# Editing a minibinder against a Sel1 repeat protein

A histidine on the target, a Sel1 repeat family protein from an Alphaproteobacteria bacterium, offers both a ring to pack against and nitrogens for hydrogen bonding. The starting 73-residue minibinder uses both. All structures and binding effects here are computed, not measured.

Target: MARLYLRSSVAAGHPGARGDGLDKRLLQAAEGGDAQAQCNLGILYSNGLDDNEHAVEVERSEAVKWLLAAADQGLLHAQLRLAEMYAEAPDISGSHTIACGWFLLAAKRLRGIHLHRARSGYERIASHLTPGQIDQARRFVRDWAAKPAETRSASTPSQNTKGPAQ

Starting binder: MSDENYTEEDYKAEEEHAEALAKIISKIAKKRGLSLRLTAMLVEKFNFEMVQKGKPMTEEEAEKFVDDVLDNA

Co-folded model of the target and the binder:
């Protein structure tokens, strides 16, 4: 399913594109650093649907890539979805510690049902982490608050290592 | 830490709100010929924005929201 969807929507190595104008405009804006476009594209890759109403495999790596770029720029919706993407996967390479960091960060600004989502997601994965891993997630939040605002929106590819420190 | 008493009534209210939002966005998306995949994204984003604002959004605001996502990426 995912392979069929990707083939029908890919334009020369651009996953998720359908070949009409809208997905292409989103991709171009996301590549240009637009945080909303990055978030939109990440959500599209994470939904598990195609344009023919077929369920498809979530394109996890593409969703994480774009959600991370938007989350690094401070986009709250992307921070929540990125945390959920990391939490829903197996705990590989500290991904659940990373999820906790993003949940804690997003929870500072979330309201209502989305704050409940973030707290529930955090509690579920934190229950099997060590105190040291939880401390790493807390340090990530502290370090985030200490950063100057202008450094949050860097679009350089080599800066995608901003997840919670391991 | 408001709302530590998130009850079944709170969940039902949020479900009703989510259904209403999905209807508004789906109506707009259908009129504009948008794909189901894009419609699902718009519903999610619209729900997120409304909850964070703490106020219901009007159909006019929903139309602007859709325009902003589609035209200004």
């Amino acid at each position: 399913m995912a392979r069929l969807y990707l083939r029908s929507s890919v334009a020369a190595g651009h996953p998720g594109a359908r070949g009409d104008g809208l997905d292409k405009r989103l991709l171009q804006a996301a590549e240009g650093g637009d945080a909303q476009a990055q978030c939109n594209l990440g959500i599209l890759y994470s939904n598990g649907l195609d344009d023919n109403e077929h369920a498809v495999e979530v394109e996890r790596s593409e969703a994480v890539k774009w959600l991370l770029a938007a989350a690094d720029q401070g986009l709250l919706h992307a921070q929540l979805r990125l945390a959920e993407m990391y939490a829903e996967a197996p705990d590989i390479s500290g991904s659940h510690t990373i999820a906790c960091g993003w949940f804690l960060l997003a929870a500072k600004r979330l309201r209502g049902i989305h704050l409940h989502r973030a707290r529930s997601g955090y509690e579920r994965i934190a229950s099997h982490l060590t105190p040291g891993q939880i401390d790493q997630a807390r340090r990530f939040v502290r370090d985030w608050a200490a950063k100057p605002a202008e450094t949050r929106s860097a679009s350089t590819p080599s800066q995608n290592t901003k997840g919670p420190a391991q | 830490m408001s709302d530590e008493n998130y009850t079944e009534e709170d969940y039902k209210a949020e479900e009703e709100h989510a259904e209403a939002l999905a209807k508004i966005i789906s109506k707009i998306a259908k009129k504009r010929g948008l794909s189901l995949r894009l419609t699902a994204m718009l519903v999610e984003k619209f729900n997120f924005e409304m909850v964070q604002k703490g106020k219901p959004m009007t159909e006019e605001e929903a139309e602007k929201f859709v325009d902003d996502v589609l035209d200004n990426a």

That histidine is target H114. Residues belong to the binder unless marked as the target's, and each step edits the running best, initially the starting design.

## K12L+M41L+V43I

M41, in helix 2, packs against target N40, I43 and L44; K12 and V43 lack steady contacts. Do these edits damage the interface?

No, predicted binding holds, and the running best stays. L41 keeps methionine's partners, suggesting that either greasy side chain fits.

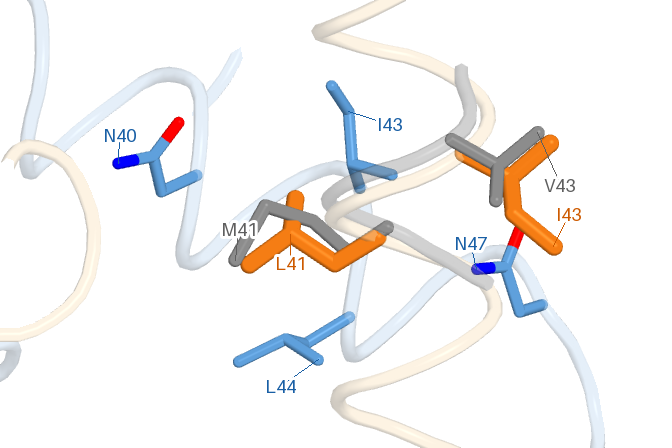
M41L and V43I near target N40, I43 and L44, with old side chains gray, new ones orange and target residues blue. In every panel, a dashed line is a polar contact in that particular model; the discussion ignores those that don't recur across predictions.

## M41Y+F48Q+A73F

Besides M41, this changes F48, nestled against target L76, H77, L110 and H114, and A73, against target L26. Gain, loss or wash?

A large predicted loss, with no reliable binding arrangement. Glutamine probably replaces the ring poorly, though either added aromatic could also clash.

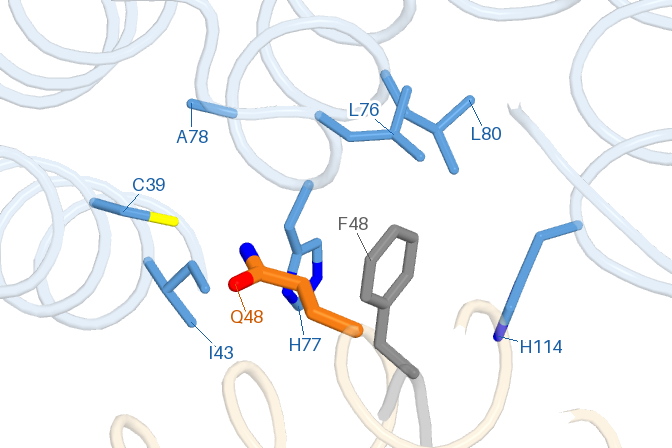
F48Q overlaid on the earlier pose, near target L76, H77 and H114.

## S26L+M41L+E61D

S26 in helix 1 and E61 in helix 3 lack steady contacts; M41 lies against target N40, I43 and L44. Stronger or weaker?

Stronger, by prediction, and this becomes the running best. L41 keeps those partners, while L26 gains target Y5. That hydrophobic contact may explain the improvement, but no variant isolates it.

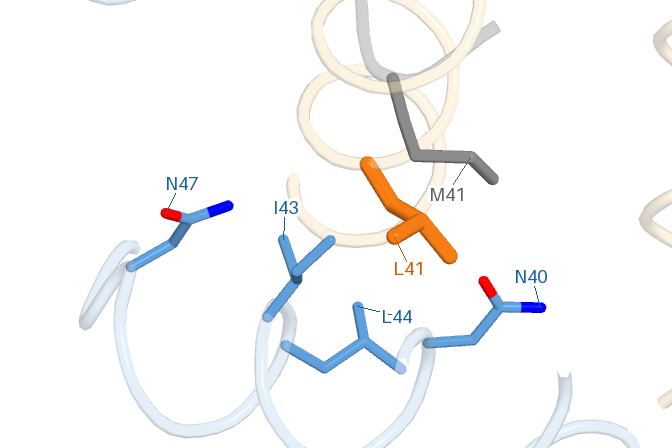
M41L beside target N40, I43 and L44.

## L38I+L41R+E44R

L38 touches target L22, and L41 target N40, I43 and L44. E44 hydrogen-bonds to target H77 and salt-bridges target R81. Does the interface suffer?

Yes, badly: no dependable complex is predicted. R44 would face a like charge, and R41 brings charge to a largely greasy patch.

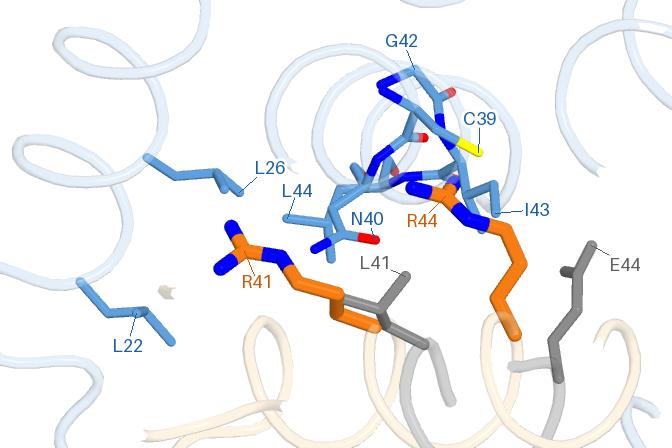
E44R and L41R overlaid on the earlier pose, near target N40, I43 and L44.

## K45A+E49P+V51G

K45 hydrogen-bonds to target Q36 and N40, V51 covers target I113 and H114, and E49 has no steady partner. Gain, loss or wash?

A heavy predicted loss. A45 and G51 merely graze the target, and N47's hydrogen bond to target H114 disappears. Proline and glycine may also destabilize helix 2.

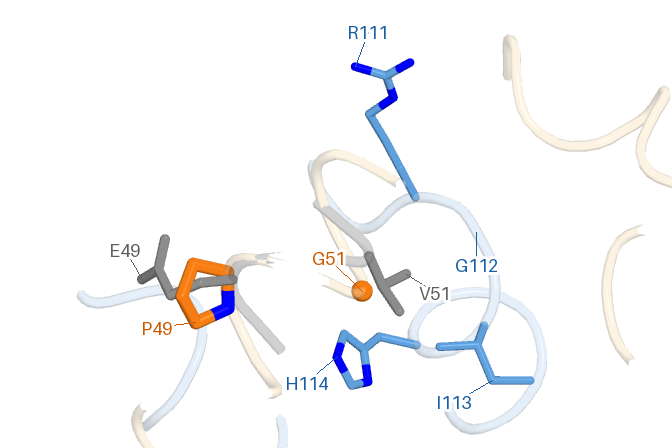
V51G and E49P near target I113 and H114.

## R37N+F48S+V69Y

R37 salt-bridges target D23, F48 sits against target L76, H77, L110 and H114, and V69 brushes target N40. Stronger or weaker?

Much weaker in the prediction, which settles on no trustworthy arrangement. Losing both a charge pair and the aromatic ring could explain it.

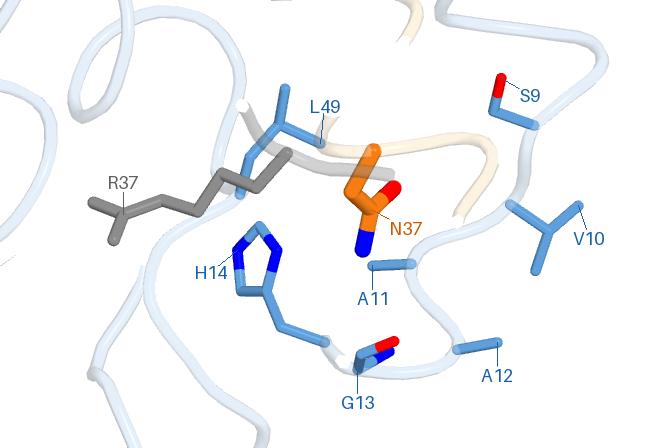
R37N near target V10, H14 and L49.

## L36W+F48N+V51S

L36 touches target V10, while F48 and V51 both lean on target H114. Is the interface harmed?

Yes, predicted binding falls sharply and placement becomes uncertain. Small polar side chains probably cannot replace the hydrophobic cover around that histidine.

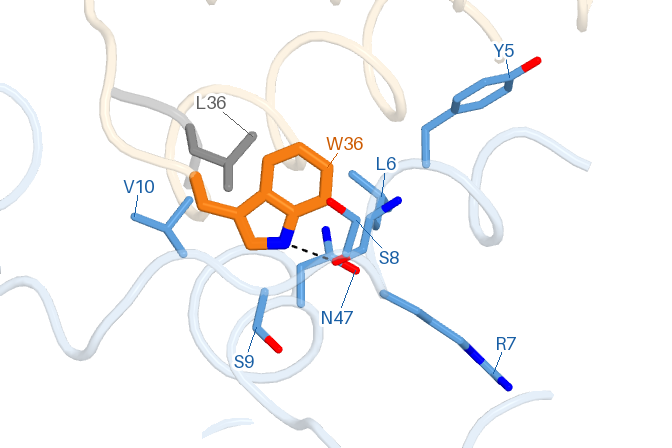
L36W near target L6 and V10.

## L34R+L36Y+E44T

Loop residue L34 skims target H14, L36 meets target V10, and E44 bonds with target H77 and R81. Gain, loss or wash?

A large predicted loss, without a convincing complex. Threonine is short and uncharged, so it cannot reproduce the salt bridge, though the other edits may contribute.

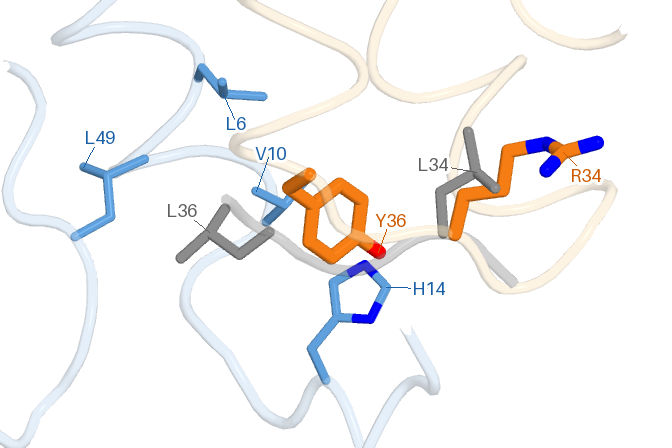
L36Y and L34R overlaid on the earlier pose, near target V10 and H14.

## A40H+F48W+L70V

A40 grazes target L6, N47 and L49, F48 adjoins target H114, and L70's backbone bonds to target R25. Stronger or weaker?

Far weaker, as modelled. W48 keeps phenylalanine's partners and H40 bonds to target N47, but hydrogen bonds to target R25, Q36, R109 and H114 vanish. The added bulk may displace neighbouring side chains.

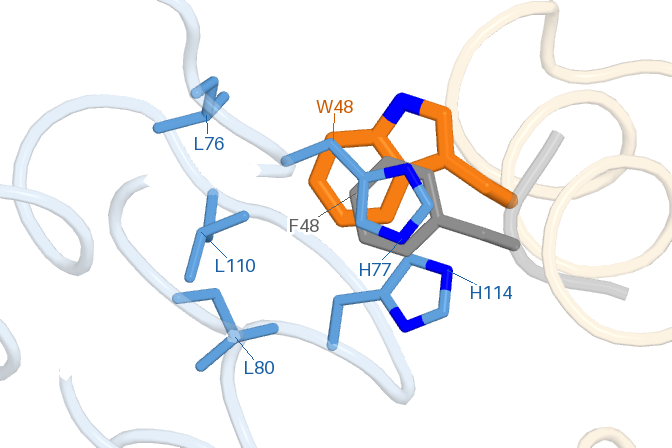
W48, from the F48W edit, among target L76, H77, L110 and H114.

## E15D+G33M+V51N

E15 touches target M1, G33 skims target A17 and R18, and V51 covers target I113 and H114. Does binding suffer?

Yes, severely, by prediction. N51 retains only target I113, and N47 trades its side-chain bond to target H114 for a backbone one. This patch seems to prefer a nonpolar partner.

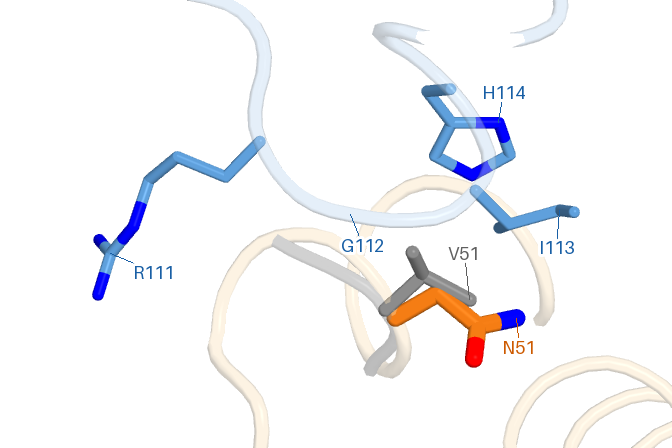
V51N near target I113 and H114.

## V43T+Q52A+L70A

Q52 hydrogen-bonds to the backbone of target R109 and R111. V43 brushes target A2, and L70's backbone bonds to target R25. Gain, loss or wash?

A large predicted loss. A52 has no steady contact, the binder shifts, and R37's salt bridge breaks. Glutamine's amide may help hold the binder in register.

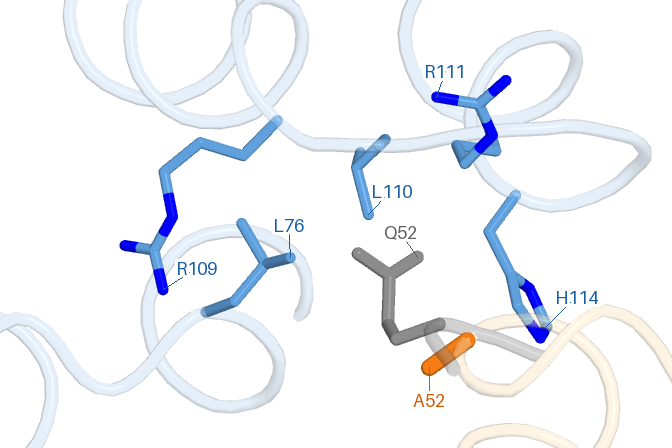
Q52A near target R109, L110 and R111.

## Y11Q+E14K+L38I

Y11 grazes target I113, E14 packs against it, and L38 meets target L22. Stronger or weaker?

Predicted to be weaker. I38 keeps target L22 and adds target L44, but Q11 and K14 make no steady contact. Helix 1 letting go may be the cause.

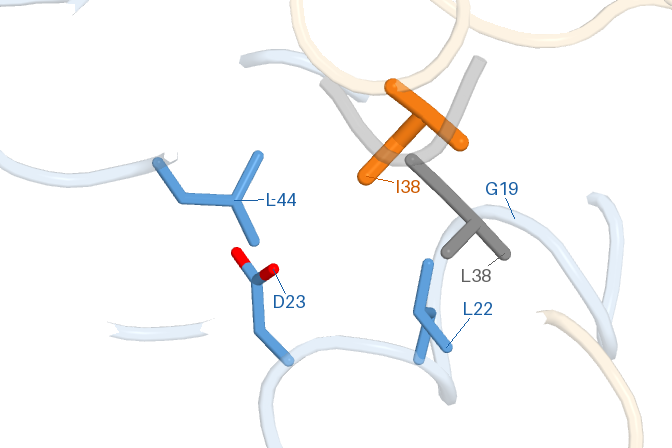
L38I near target L22 and L44.

## L26R+V43I+Q52W

L26 rests on target Y5, V43 brushes target A2, and Q52 grips the target's R109–R111 stretch. Is the interface damaged?

Yes, predicted binding drops. None of the replacements holds a steady contact, so tryptophan's size apparently cannot substitute for glutamine's hydrogen bonds. Losing L26's packing may also matter.

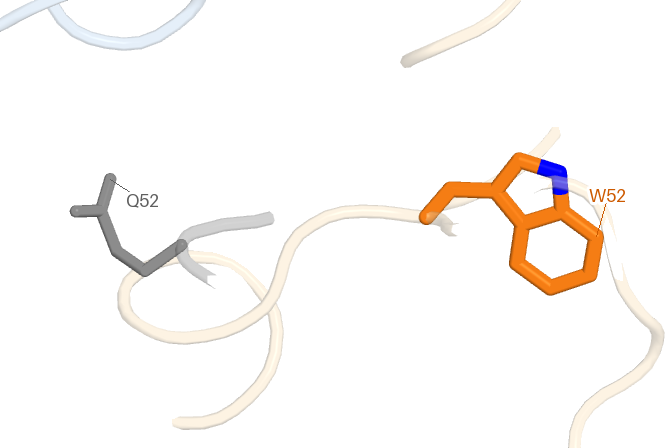
Q52W with the old binder overlaid on the new pose and no target residue near enough to draw.

## Y11E+E14D+A73V

Y11 and E14 meet target I113, the former only lightly; terminal A73 touches target L22 and L26. Gain, loss or wash?

A predicted gain, giving a new running best. E11 has no steady partner, D14 keeps target I113, and V73 retains both leucines while adding a backbone bond to target R25. Extra negative charge might suit this arginine-rich site, but the credit cannot be assigned.

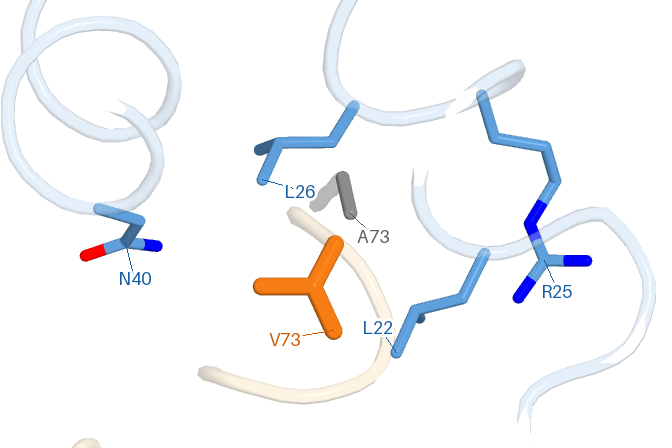
A73V beside target L22, R25 and L26.

## L34I+L38K+E44Y

L34 lacks steady contacts, L38 lies on target L22, and E44 pairs with target H77 and R81. Stronger or weaker?

Far weaker by prediction, with no reliable placement. Tyrosine forfeits the salt bridge, and lysine likely suits the target leucine poorly.

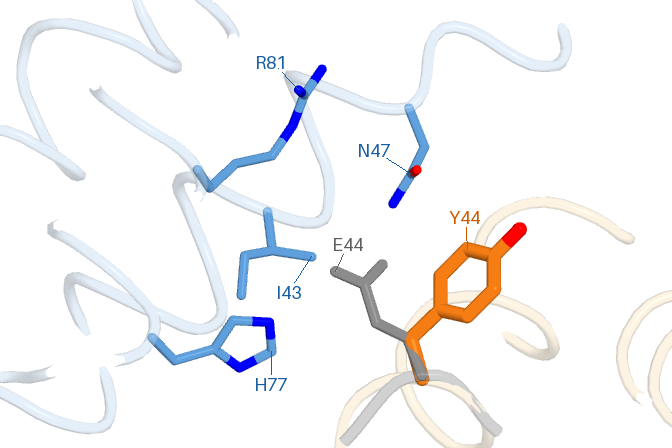
E44Y near target I43, H77 and R81.

## D3T+G33E+L34I

D3 bonds to target H116 and salt-bridges target R119; G33 and L34 have no steady partners. Does the interface suffer?

No, predicted binding is about equal, and the running best stays. T3 packs against target H116, R119 and S120 and hydrogen-bonds to target E123, perhaps offsetting the lost charge pair.

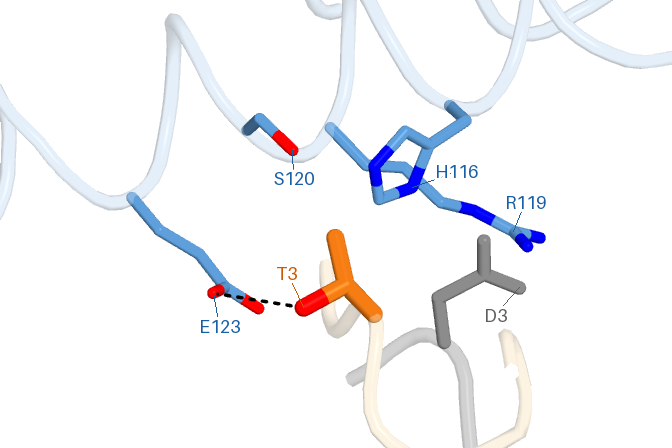
D3T near target H116, R119, S120 and E123.

## D14W+L34D+N47T

D14 touches target I113, L34 has no steady contact, and N47 hydrogen-bonds to target H114. Gain, loss or wash?

A steep predicted loss. W14 still meets target I113, but T47 only skims the histidine, the binder shifts, and Y6 leaves target H116. The missing bond or tryptophan's bulk could be responsible.

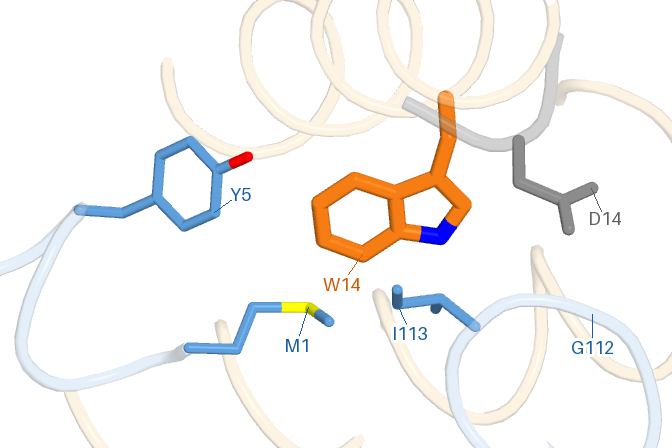
D14W near target Y5 and I113.

## E8D+D71N+V73A

E8 and D71 lack steady contacts; V73 touches target L22 and L26 and bonds to target R25. Stronger or weaker?

Neither, by prediction, so the running best stands. A73 keeps target L26, and L70's backbone takes over the bond to target R25. Valine therefore looks dispensable.

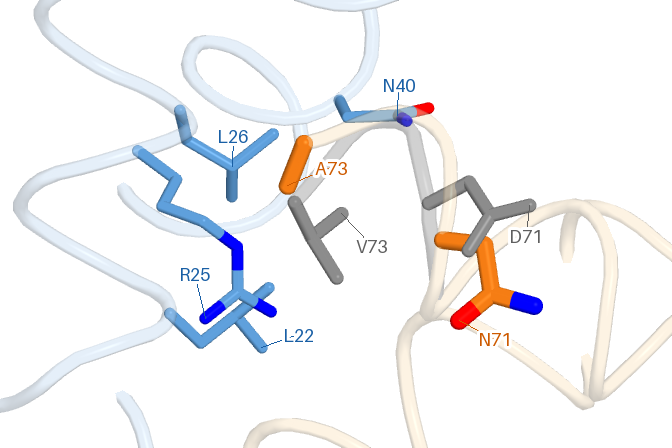
V73A and D71N near target L22, R25 and L26.

## L41T+K45D+V73I

L41 lies against target N40, I43 and L44, K45 bonds to target Q36 and N40, and V73 touches target L22 and L26. Is the interface harmed?

Yes, predicted binding falls greatly as the binder shifts. T41 loses target L44, D45 bonds to target Q36 and H77, and I73 meets target R25 and L26. Shortening the side chains at 41 and 45 probably unseats helix 2.

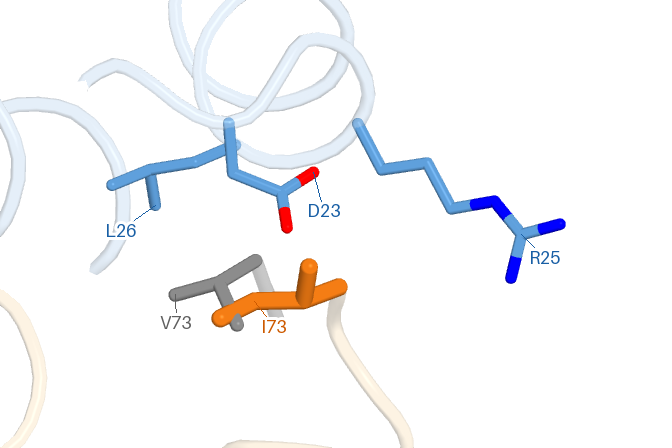
V73I near target R25 and L26, with the old binder overlaid on the new pose.

## What the predictions favor

The best design carries Y11E+E14D+S26L+M41L+E61D+A73V and is predicted to bind better than the start, with a confidently modelled interface.

Final binder: MSDENYTEEDEKADEEHAEALAKIILKIAKKRGLSLRLTALLVEKFNFEMVQKGKPMTEEDAEKFVDDVLDNV

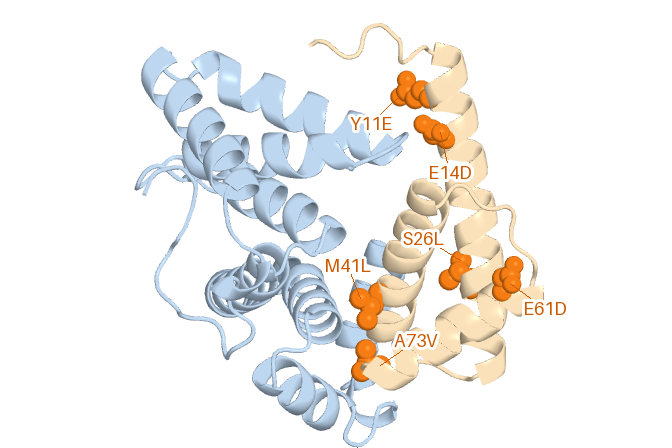
The final complex, with target pale blue, binder pale orange and changed side chains as orange spheres.

Helix 2 carries the interface, though grouped edits make each preference an inference. The predictions favor hydrophobic side chains at 38 and 41 against target L22, I43 and L44, glutamate at 44 for target H77 and R81, and lysine at 45 for target Q36 and N40. Around target H114 they favor asparagine at 47, phenylalanine at 48 and valine at 51, with glutamine at 52 bonding to the nearby target backbone.

The edges appear more forgiving: aspartate or threonine serves at 3, and alanine or valine at 73. The predictions argue against putting polar or charged groups on the hydrophobic patches, removing the acid at 44, shortening helix 2's hydrogen-bonding side chains, or introducing tryptophan at 48 or 52.